# Substitutions in an antibody Fv against mouse CD59B

The target is the UPAR/Ly6 domain of mouse CD59B glycoprotein.

Target sequence: LKCYNCLDPVSSCKINTTCSPNLDSCLYAVAGRQVYQQCWKLSDCNSNYIMSRLDVAGIQSKCCQWDLCNKNLDGLEEPNNAET

Starting Fv, numbered sequentially along each chain: VH: EVQLVESGGGLVQPGGSLRLSCAASGFTFSNKAMNWVRQAPGKGLEWVGEIRTIFDGYTTHYAESVKGRFTISRDDSKNSLYLQMNSLKTEDTAVYYCARLVAGSYLPPDDPDNEAPWGQGTTVTVSS VL: DIVMTQTPLSLSVTPGQPASISCKSSQSLLDYNGNPFLNWVLQKPGQSPQRLIYEVSKRASGVPDRFSGSGSGTDFTLKISRVEAEDVGVYYCMQHYSYYTFGQGTKLEIK

All structures and binding outcomes here are computed predictions, with no experiment behind them.

## VL Tyr32Trp

VL Tyr32, in CDR-L1, rests against target Gln60. The predicted effect of replacing it with tryptophan is strongly negative. The mutant has no reliable modelled pose, so its contacts cannot be read, though the rigid double ring may be too bulky here. The starting design remains the running best.

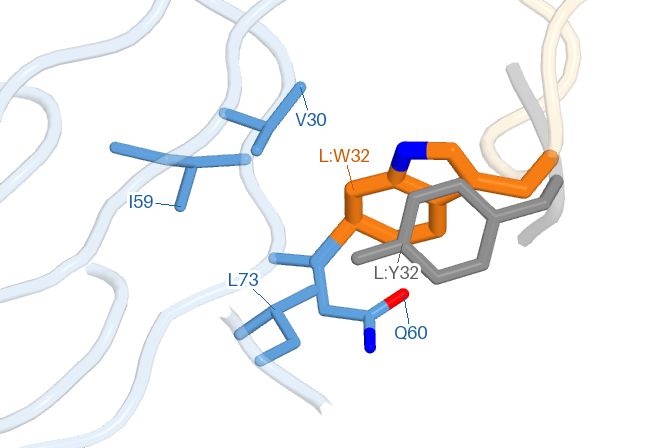
VL Tyr32Trp, with the old side chain gray, the new one orange, and target Val30, Ile59, Gln60 and Leu73 blue. The close-ups each come from a single predicted structure, whose polar contacts are dashed; the text counts only contacts that most of the models share.

## VL Tyr32Arg

The same tyrosine beside target Gln60 becomes arginine. Predicted binding after this substitution is slightly improved. The arginine forms a salt bridge with target Asp74, and neighboring VL Asp31 comes into contact with target Gln60. A flexible, positive side chain probably suits this polar spot better than a ring does. This mutant becomes the running best.

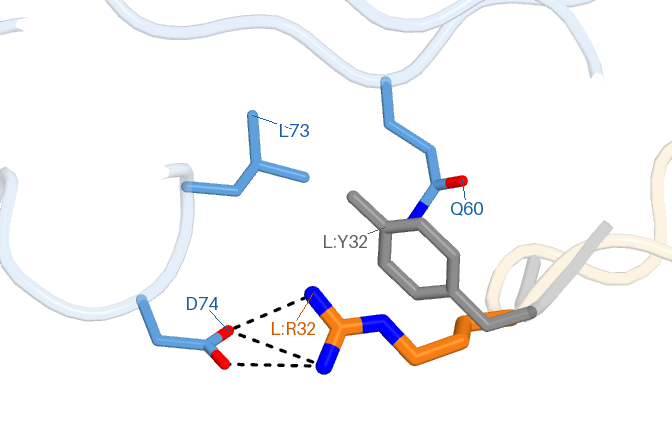
VL Tyr32Arg with target Gln60, Leu73 and Asp74.

## VL Ser98Asp

VL Ser98, in CDR-L3, lies against target Arg33. With aspartate in its place, the modelled complex is about as stable as before. The aspartate adds a salt bridge to target Arg33 and a hydrogen bond to target Gln34, but VL Arg32 loses its salt bridge and VL Asp31 leaves target Gln60. Gains and losses plausibly cancel, and serine stays.

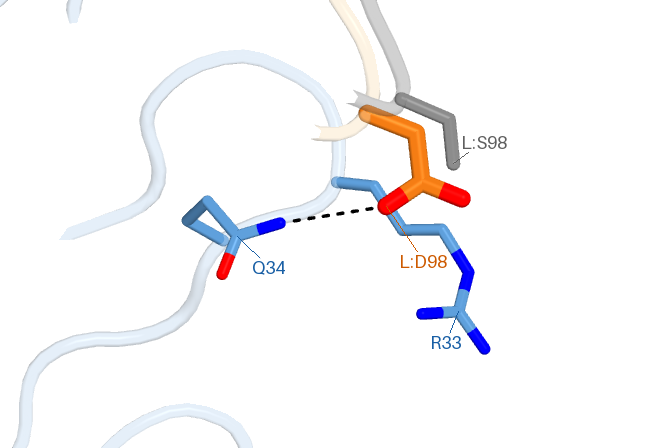
VL Ser98Asp with target Arg33 and Gln34.

## VH Asp56Arg

VH Asp56, in CDR-H2, touches Tyr36 on a target strand. As a result of its replacement by arginine, predicted affinity falls sharply. No dependable pose emerges. A long, positive side chain may sit badly by this aromatic surface, which VH Arg52 already contacts. The substitution is dropped.

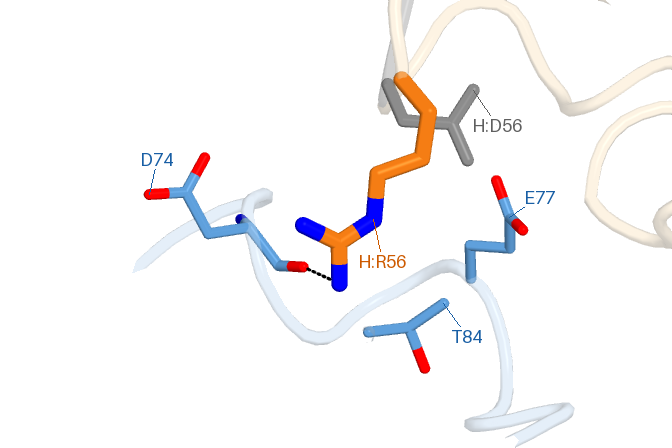
VH Asp56Arg, with the old binder laid onto the new pose, near target Asp74, Glu77 and Thr84.

## VH Arg52Thr

VH Arg52, in CDR-H2, hydrogen bonds to target Tyr36 and to the backbone of target Leu54 and Asp55. If threonine is introduced here, binding is expected to weaken greatly. The Fv can no longer be placed with confidence. Threonine is presumably too short to span these partners, and arginine is kept.

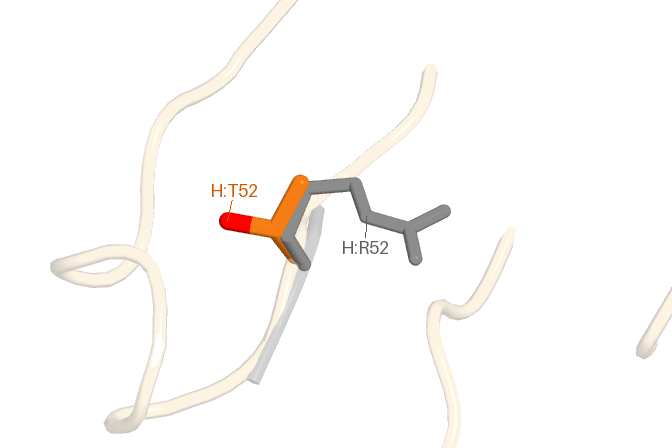
VH Arg52Thr, with the old binder laid onto the new pose and no target residue close enough to draw.

## VH Ala33Lys

VH Ala33, in CDR-H1, hydrogen bonds through its backbone to target Asp55. The predicted effect of lysine here is neutral. It keeps that bond, presses against target Asp55 and hydrogen bonds to target Gln34 and Tyr36. Meanwhile VH Arg52 trades its hydrogen bonds for a salt bridge with target Asp8. The lysine seems to displace the arginine for no net gain, so the running best is unchanged.

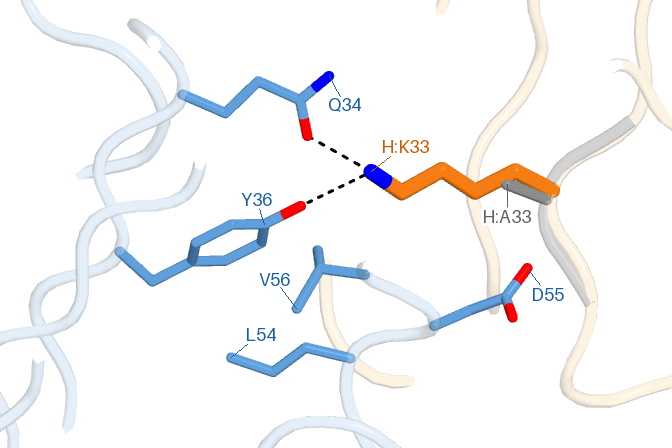
VH Ala33Lys with target Gln34, Tyr36, Leu54, Asp55 and Val56.

## VH Gly104Glu

VH Gly104, in CDR-H3, makes no consistent contact with the target. Predicted binding after its change to glutamate is much reduced. The pose is uncertain, and no lost contact of the glycine explains the result. The loop may need glycine's backbone freedom, or may not tolerate another negative charge. Glycine stays.

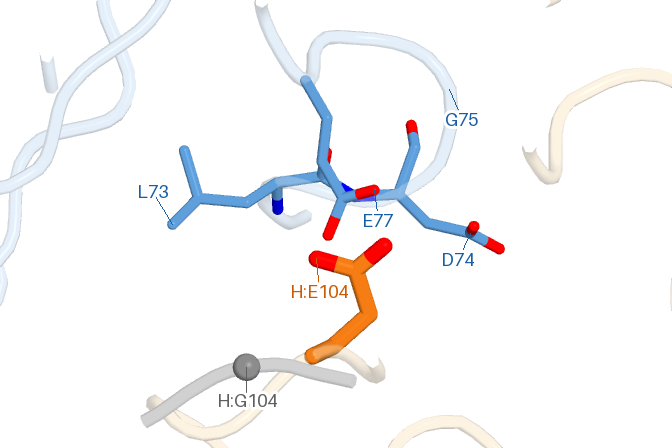
VH Gly104Glu, with the old binder laid onto the new pose, near target Leu73, Asp74, Gly75 and Glu77.

## VH Phe55Leu

VH Phe55, in CDR-H2, leans on Arg53 in the target's helix, and its backbone hydrogen bonds to target Gln38. With leucine substituted, the modelled complex holds about as well as before. The contact with target Arg53 survives, the hydrogen bond goes, and VH Asp56 now meets target Leu7. A smaller hydrophobic side chain appears adequate in this setting, but it is not carried forward.

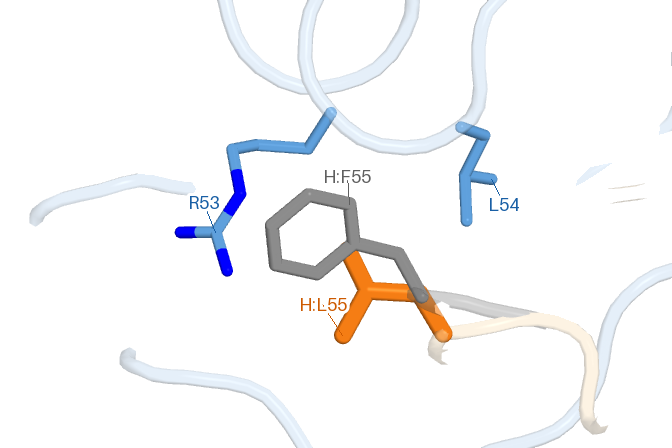
VH Phe55Leu with target Arg53 and Leu54.

## VL Tyr97Phe

VL Tyr97, in CDR-L3, covers target Gly32 and Arg33 and shares a backbone-to-backbone hydrogen bond with the latter. When it becomes phenylalanine, predicted affinity holds. All of these contacts persist, which suggests that the ring and backbone do the work and the hydroxyl is dispensable. The running best keeps tyrosine.

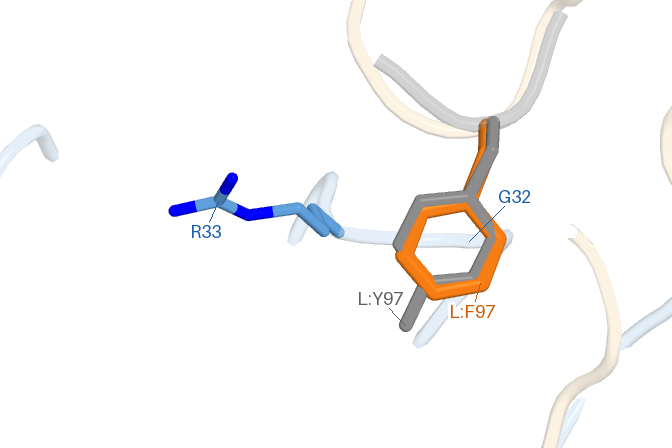
VL Tyr97Phe with target Gly32 and Arg33.

## VH Tyr106Trp

VH Tyr106, in CDR-H3, sits against the target's helix at Asn48, Met51 and Ser52. If tryptophan is introduced, binding is predicted to become far weaker. The mutant finds no trustworthy pose. The helix surface may have too little give for a larger ring, although loss of the hydroxyl could also matter. Tyrosine is retained.

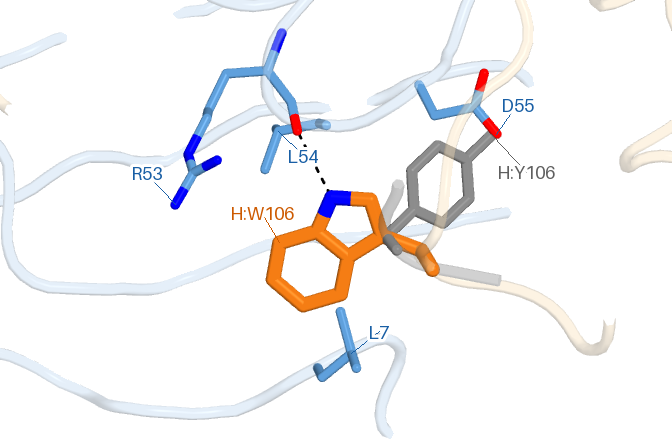
VH Tyr106Trp, with the old binder laid onto the new pose, near target Leu7, Arg53, Leu54 and Asp55.

## VH Arg52Ile

Isoleucine replaces the arginine that hydrogen bonds to target Tyr36, Leu54 and Asp55. The computed effect on binding is strongly negative. As with threonine, the pose is unresolved. Since a polar and a nonpolar replacement fare alike, the position probably depends on arginine's reach and hydrogen bond donors. Arginine stays.

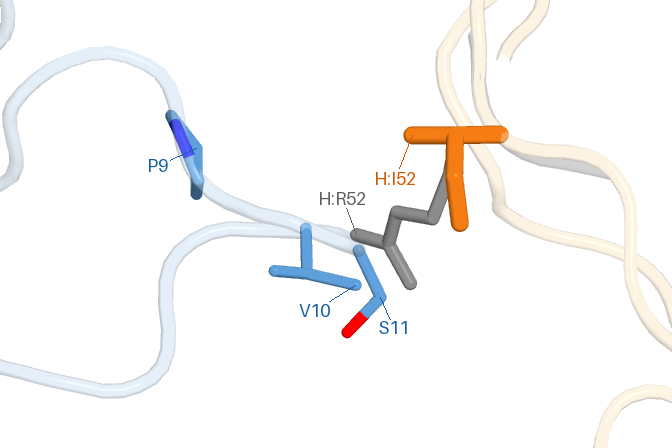
VH Arg52Ile, with the old binder laid onto the new pose, near target Pro9, Val10 and Ser11.

## VH Ala33Tyr

VH Ala33, whose backbone bonds to target Asp55, becomes tyrosine. Predicted binding after this substitution is greatly reduced, and the complex has no well-defined arrangement. Lysine is tolerated here, so length alone is an unlikely cause. More probably, a broad, rigid ring cannot fit where a flexible chain can. The mutant is set aside.

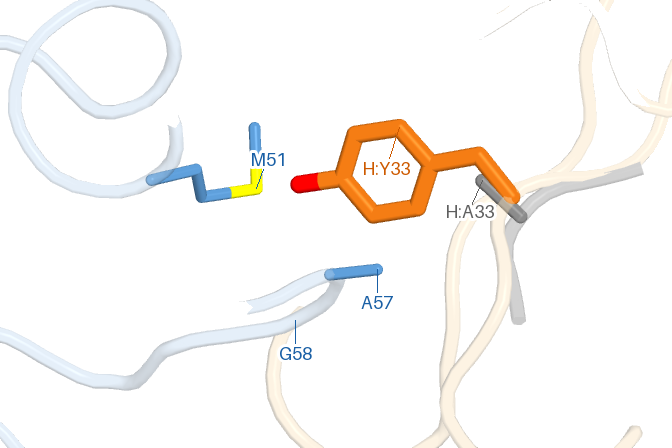
VH Ala33Tyr, with the old binder laid onto the new pose, near target Met51, Ala57 and Gly58.

## VH Asp56Leu

The aspartate against target Tyr36 is changed to leucine. Owing to this substitution, the modelled complex strengthens greatly. Leucine touches both Tyr36 and Leu54 of the target, and adjacent VH Phe55 gains contact with target Trp40 and Leu54. The hydrogen bonds from VH Arg52 to target Asp55 and from VH Phe55 to target Gln38 are lost.

The likely explanation is that this patch is hydrophobic. Covering it with a charged group, whether aspartate or arginine, means stripping water from that charge, a cost that leucine avoids. This mutant becomes the running best, with VL Arg32 still in place.

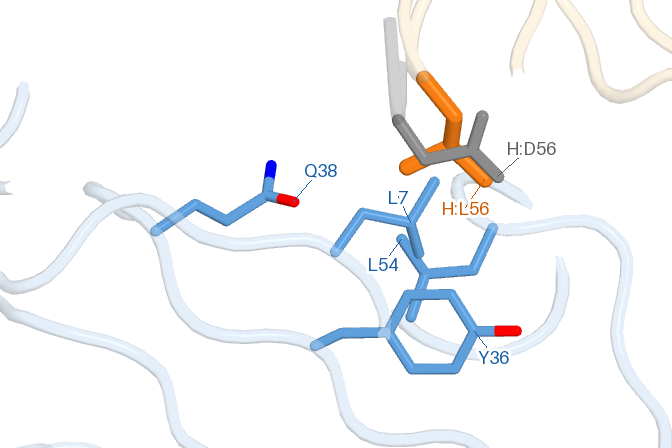
VH Asp56Leu with target Leu7, Tyr36, Gln38 and Leu54.

## VL Phe37Leu

VL Phe37, in CDR-L1, lies across target Ala31, Gly32 and Gly58. As a result of its change to leucine, predicted affinity drops steeply. Leucine only grazes target Gly32 and Ala57, and VH Phe55 loses touch with target Trp40 and Leu54. Alanine and glycine leave the target's backbone exposed, and a flat ring probably covers it better than a branched chain. Phenylalanine stays.

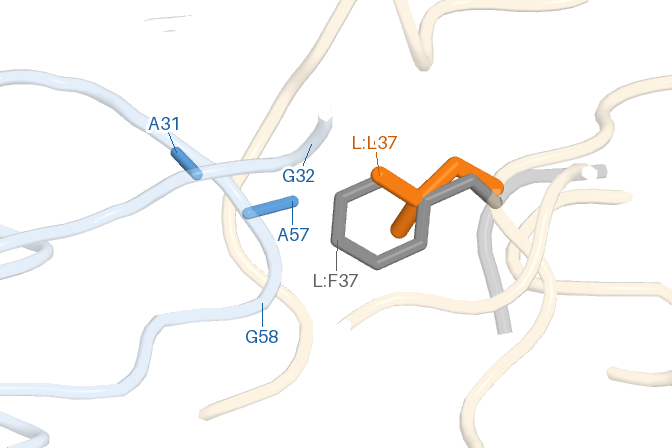
VL Phe37Leu with target Ala31, Gly32, Ala57 and Gly58.

## VL Phe37Thr

The same ring over target Ala31, Gly32 and Gly58 is exchanged for threonine. With this substitution, binding is expected to be far weaker. No credible pose results. Together with the leucine mutant, this suggests that smaller side chains cannot fill the space, whatever their polarity. The running best is unchanged.

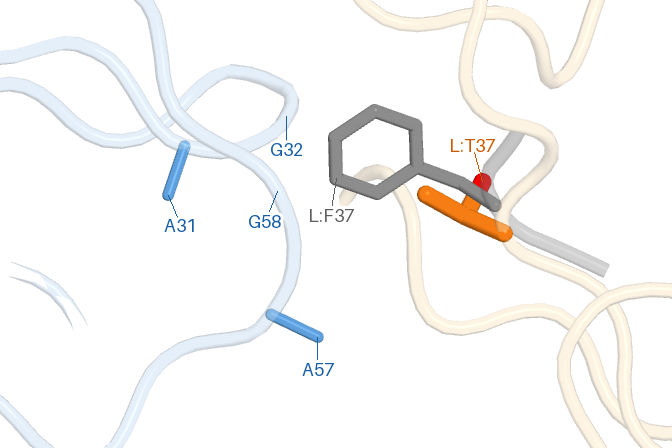
VL Phe37Thr with target Ala31, Gly32, Ala57 and Gly58.

## VH Phe55Tyr

In the running best, VH Phe55 nestles among target Trp40, Arg53 and Leu54. The predicted effect of tyrosine here is strongly negative. It still touches target Arg53, and hydrogen bonds to it, but leaves the other two. VH Leu56 also loses target Leu54, and VL Arg32 its salt bridge. Satisfying the hydroxyl seems to draw the ring out of the hydrophobic cluster, so phenylalanine is kept.

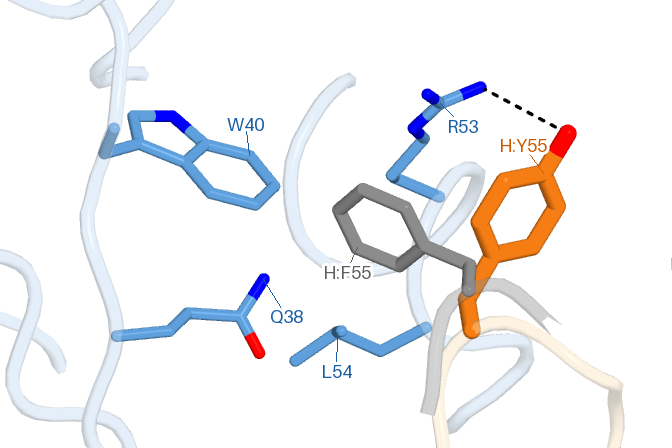
VH Phe55Tyr with target Gln38, Trp40, Arg53 and Leu54.

## VL Asp31Leu

VL Asp31, in CDR-L1, contacts target Gln60. Predicted binding after its change to leucine is essentially unchanged. Leucine reaches target Ile59 as well, but VL Arg32 loses its salt bridge, VL Asn33 leaves target Gln60 and VL Asn35 leaves target Gly58. The loop appears to swap some contacts for others of similar worth, and aspartate stays.

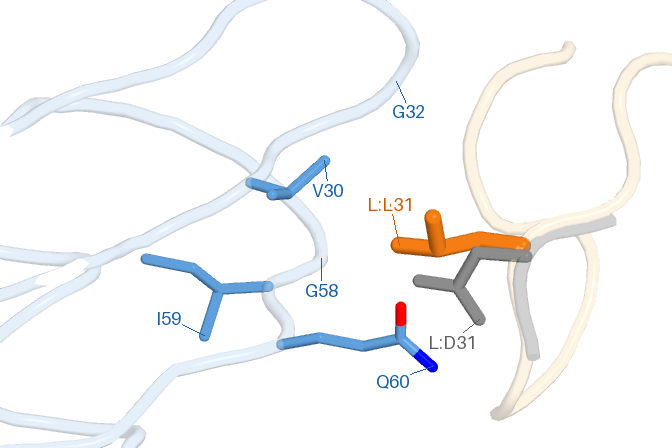
VL Asp31Leu with target Val30, Gly32, Gly58, Ile59 and Gln60.

## VH Ala33Lys

Lysine again replaces the alanine whose backbone bonds to target Asp55, this time with VH Leu56 present. Owing to the substitution, the modelled complex strengthens. Lysine keeps the existing bond, rests against target Asp55 and adds a hydrogen bond to that residue's backbone. VH Arg52 now stays bonded to target Tyr36 and Leu54.

The two lysine mutants differ only at VH 56, so leucine there probably steadies CDR-H2 enough for lysine and arginine to fit together. This mutant becomes the running best.

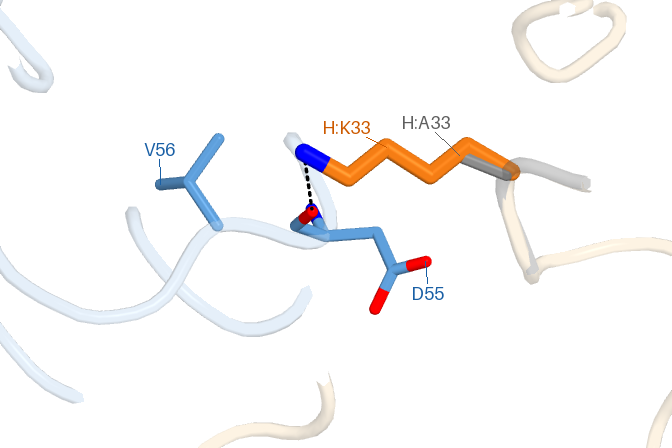
VH Ala33Lys with target Asp55 and Val56.

## The resulting design

The best design overall carries VL Tyr32Arg, VH Asp56Leu and VH Ala33Lys. It is predicted to bind far better than the starting Fv, and its interface is modelled with confidence.

Final sequence: VH: EVQLVESGGGLVQPGGSLRLSCAASGFTFSNKKMNWVRQAPGKGLEWVGEIRTIFLGYTTHYAESVKGRFTISRDDSKNSLYLQMNSLKTEDTAVYYCARLVAGSYLPPDDPDNEAPWGQGTTVTVSS VL: DIVMTQTPLSLSVTPGQPASISCKSSQSLLDRNGNPFLNWVLQKPGQSPQRLIYEVSKRASGVPDRFSGSGSGTDFTLKISRVEAEDVGVYYCMQHYSYYTFGQGTKLEIK

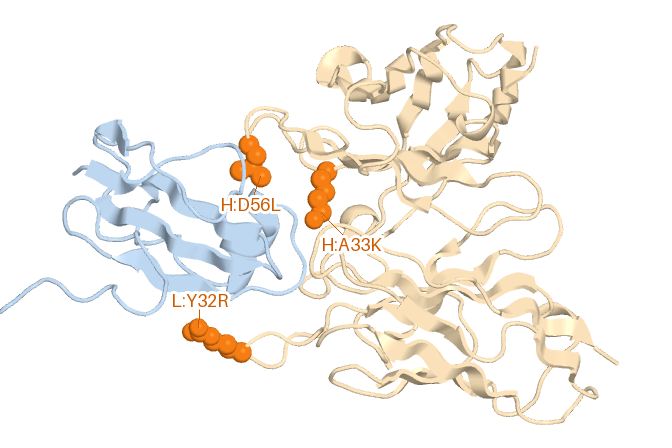
The whole final complex, with the target pale blue, the binder pale orange and the side chains that differ from the start as orange spheres.

## What this target wants from a binder

The predictions favor nonpolar side chains over target Tyr36, Trp40 and Leu54, supplied by leucine at VH 56 and phenylalanine at VH 55. Next to this patch they favor positive residues around target Asp55. VH Arg100 forms a salt bridge with it, though that position is untested, and VH Arg52 hydrogen bonds to nearby target Tyr36 and Leu54. Lysine at VH 33 helps alongside VH Leu56 but is neutral alongside VH Asp56, so a neutral substitution can be worth repeating once its surroundings change.

Elsewhere the models prefer aromatic rings of a particular size: phenylalanine at VL 37 over the small target residues Ala31, Gly32 and Gly58, tyrosine at VH 106 on the helix, and either one at VL 97. Arginine at VL 32 gives a slight predicted gain. Its salt bridge with target Asp74 is absent from the final model, where it contacts target Gln60, so that bridge should not be relied on.

The predictions argue against charge at VH 56, tyrosine at VH 33 or VH 55, tryptophan at VL 32 or VH 106, smaller side chains at VH 52 or VL 37, and glutamate in place of VH Gly104. They favor a new salt bridge or hydrogen bond mainly when the surrounding contacts survive it.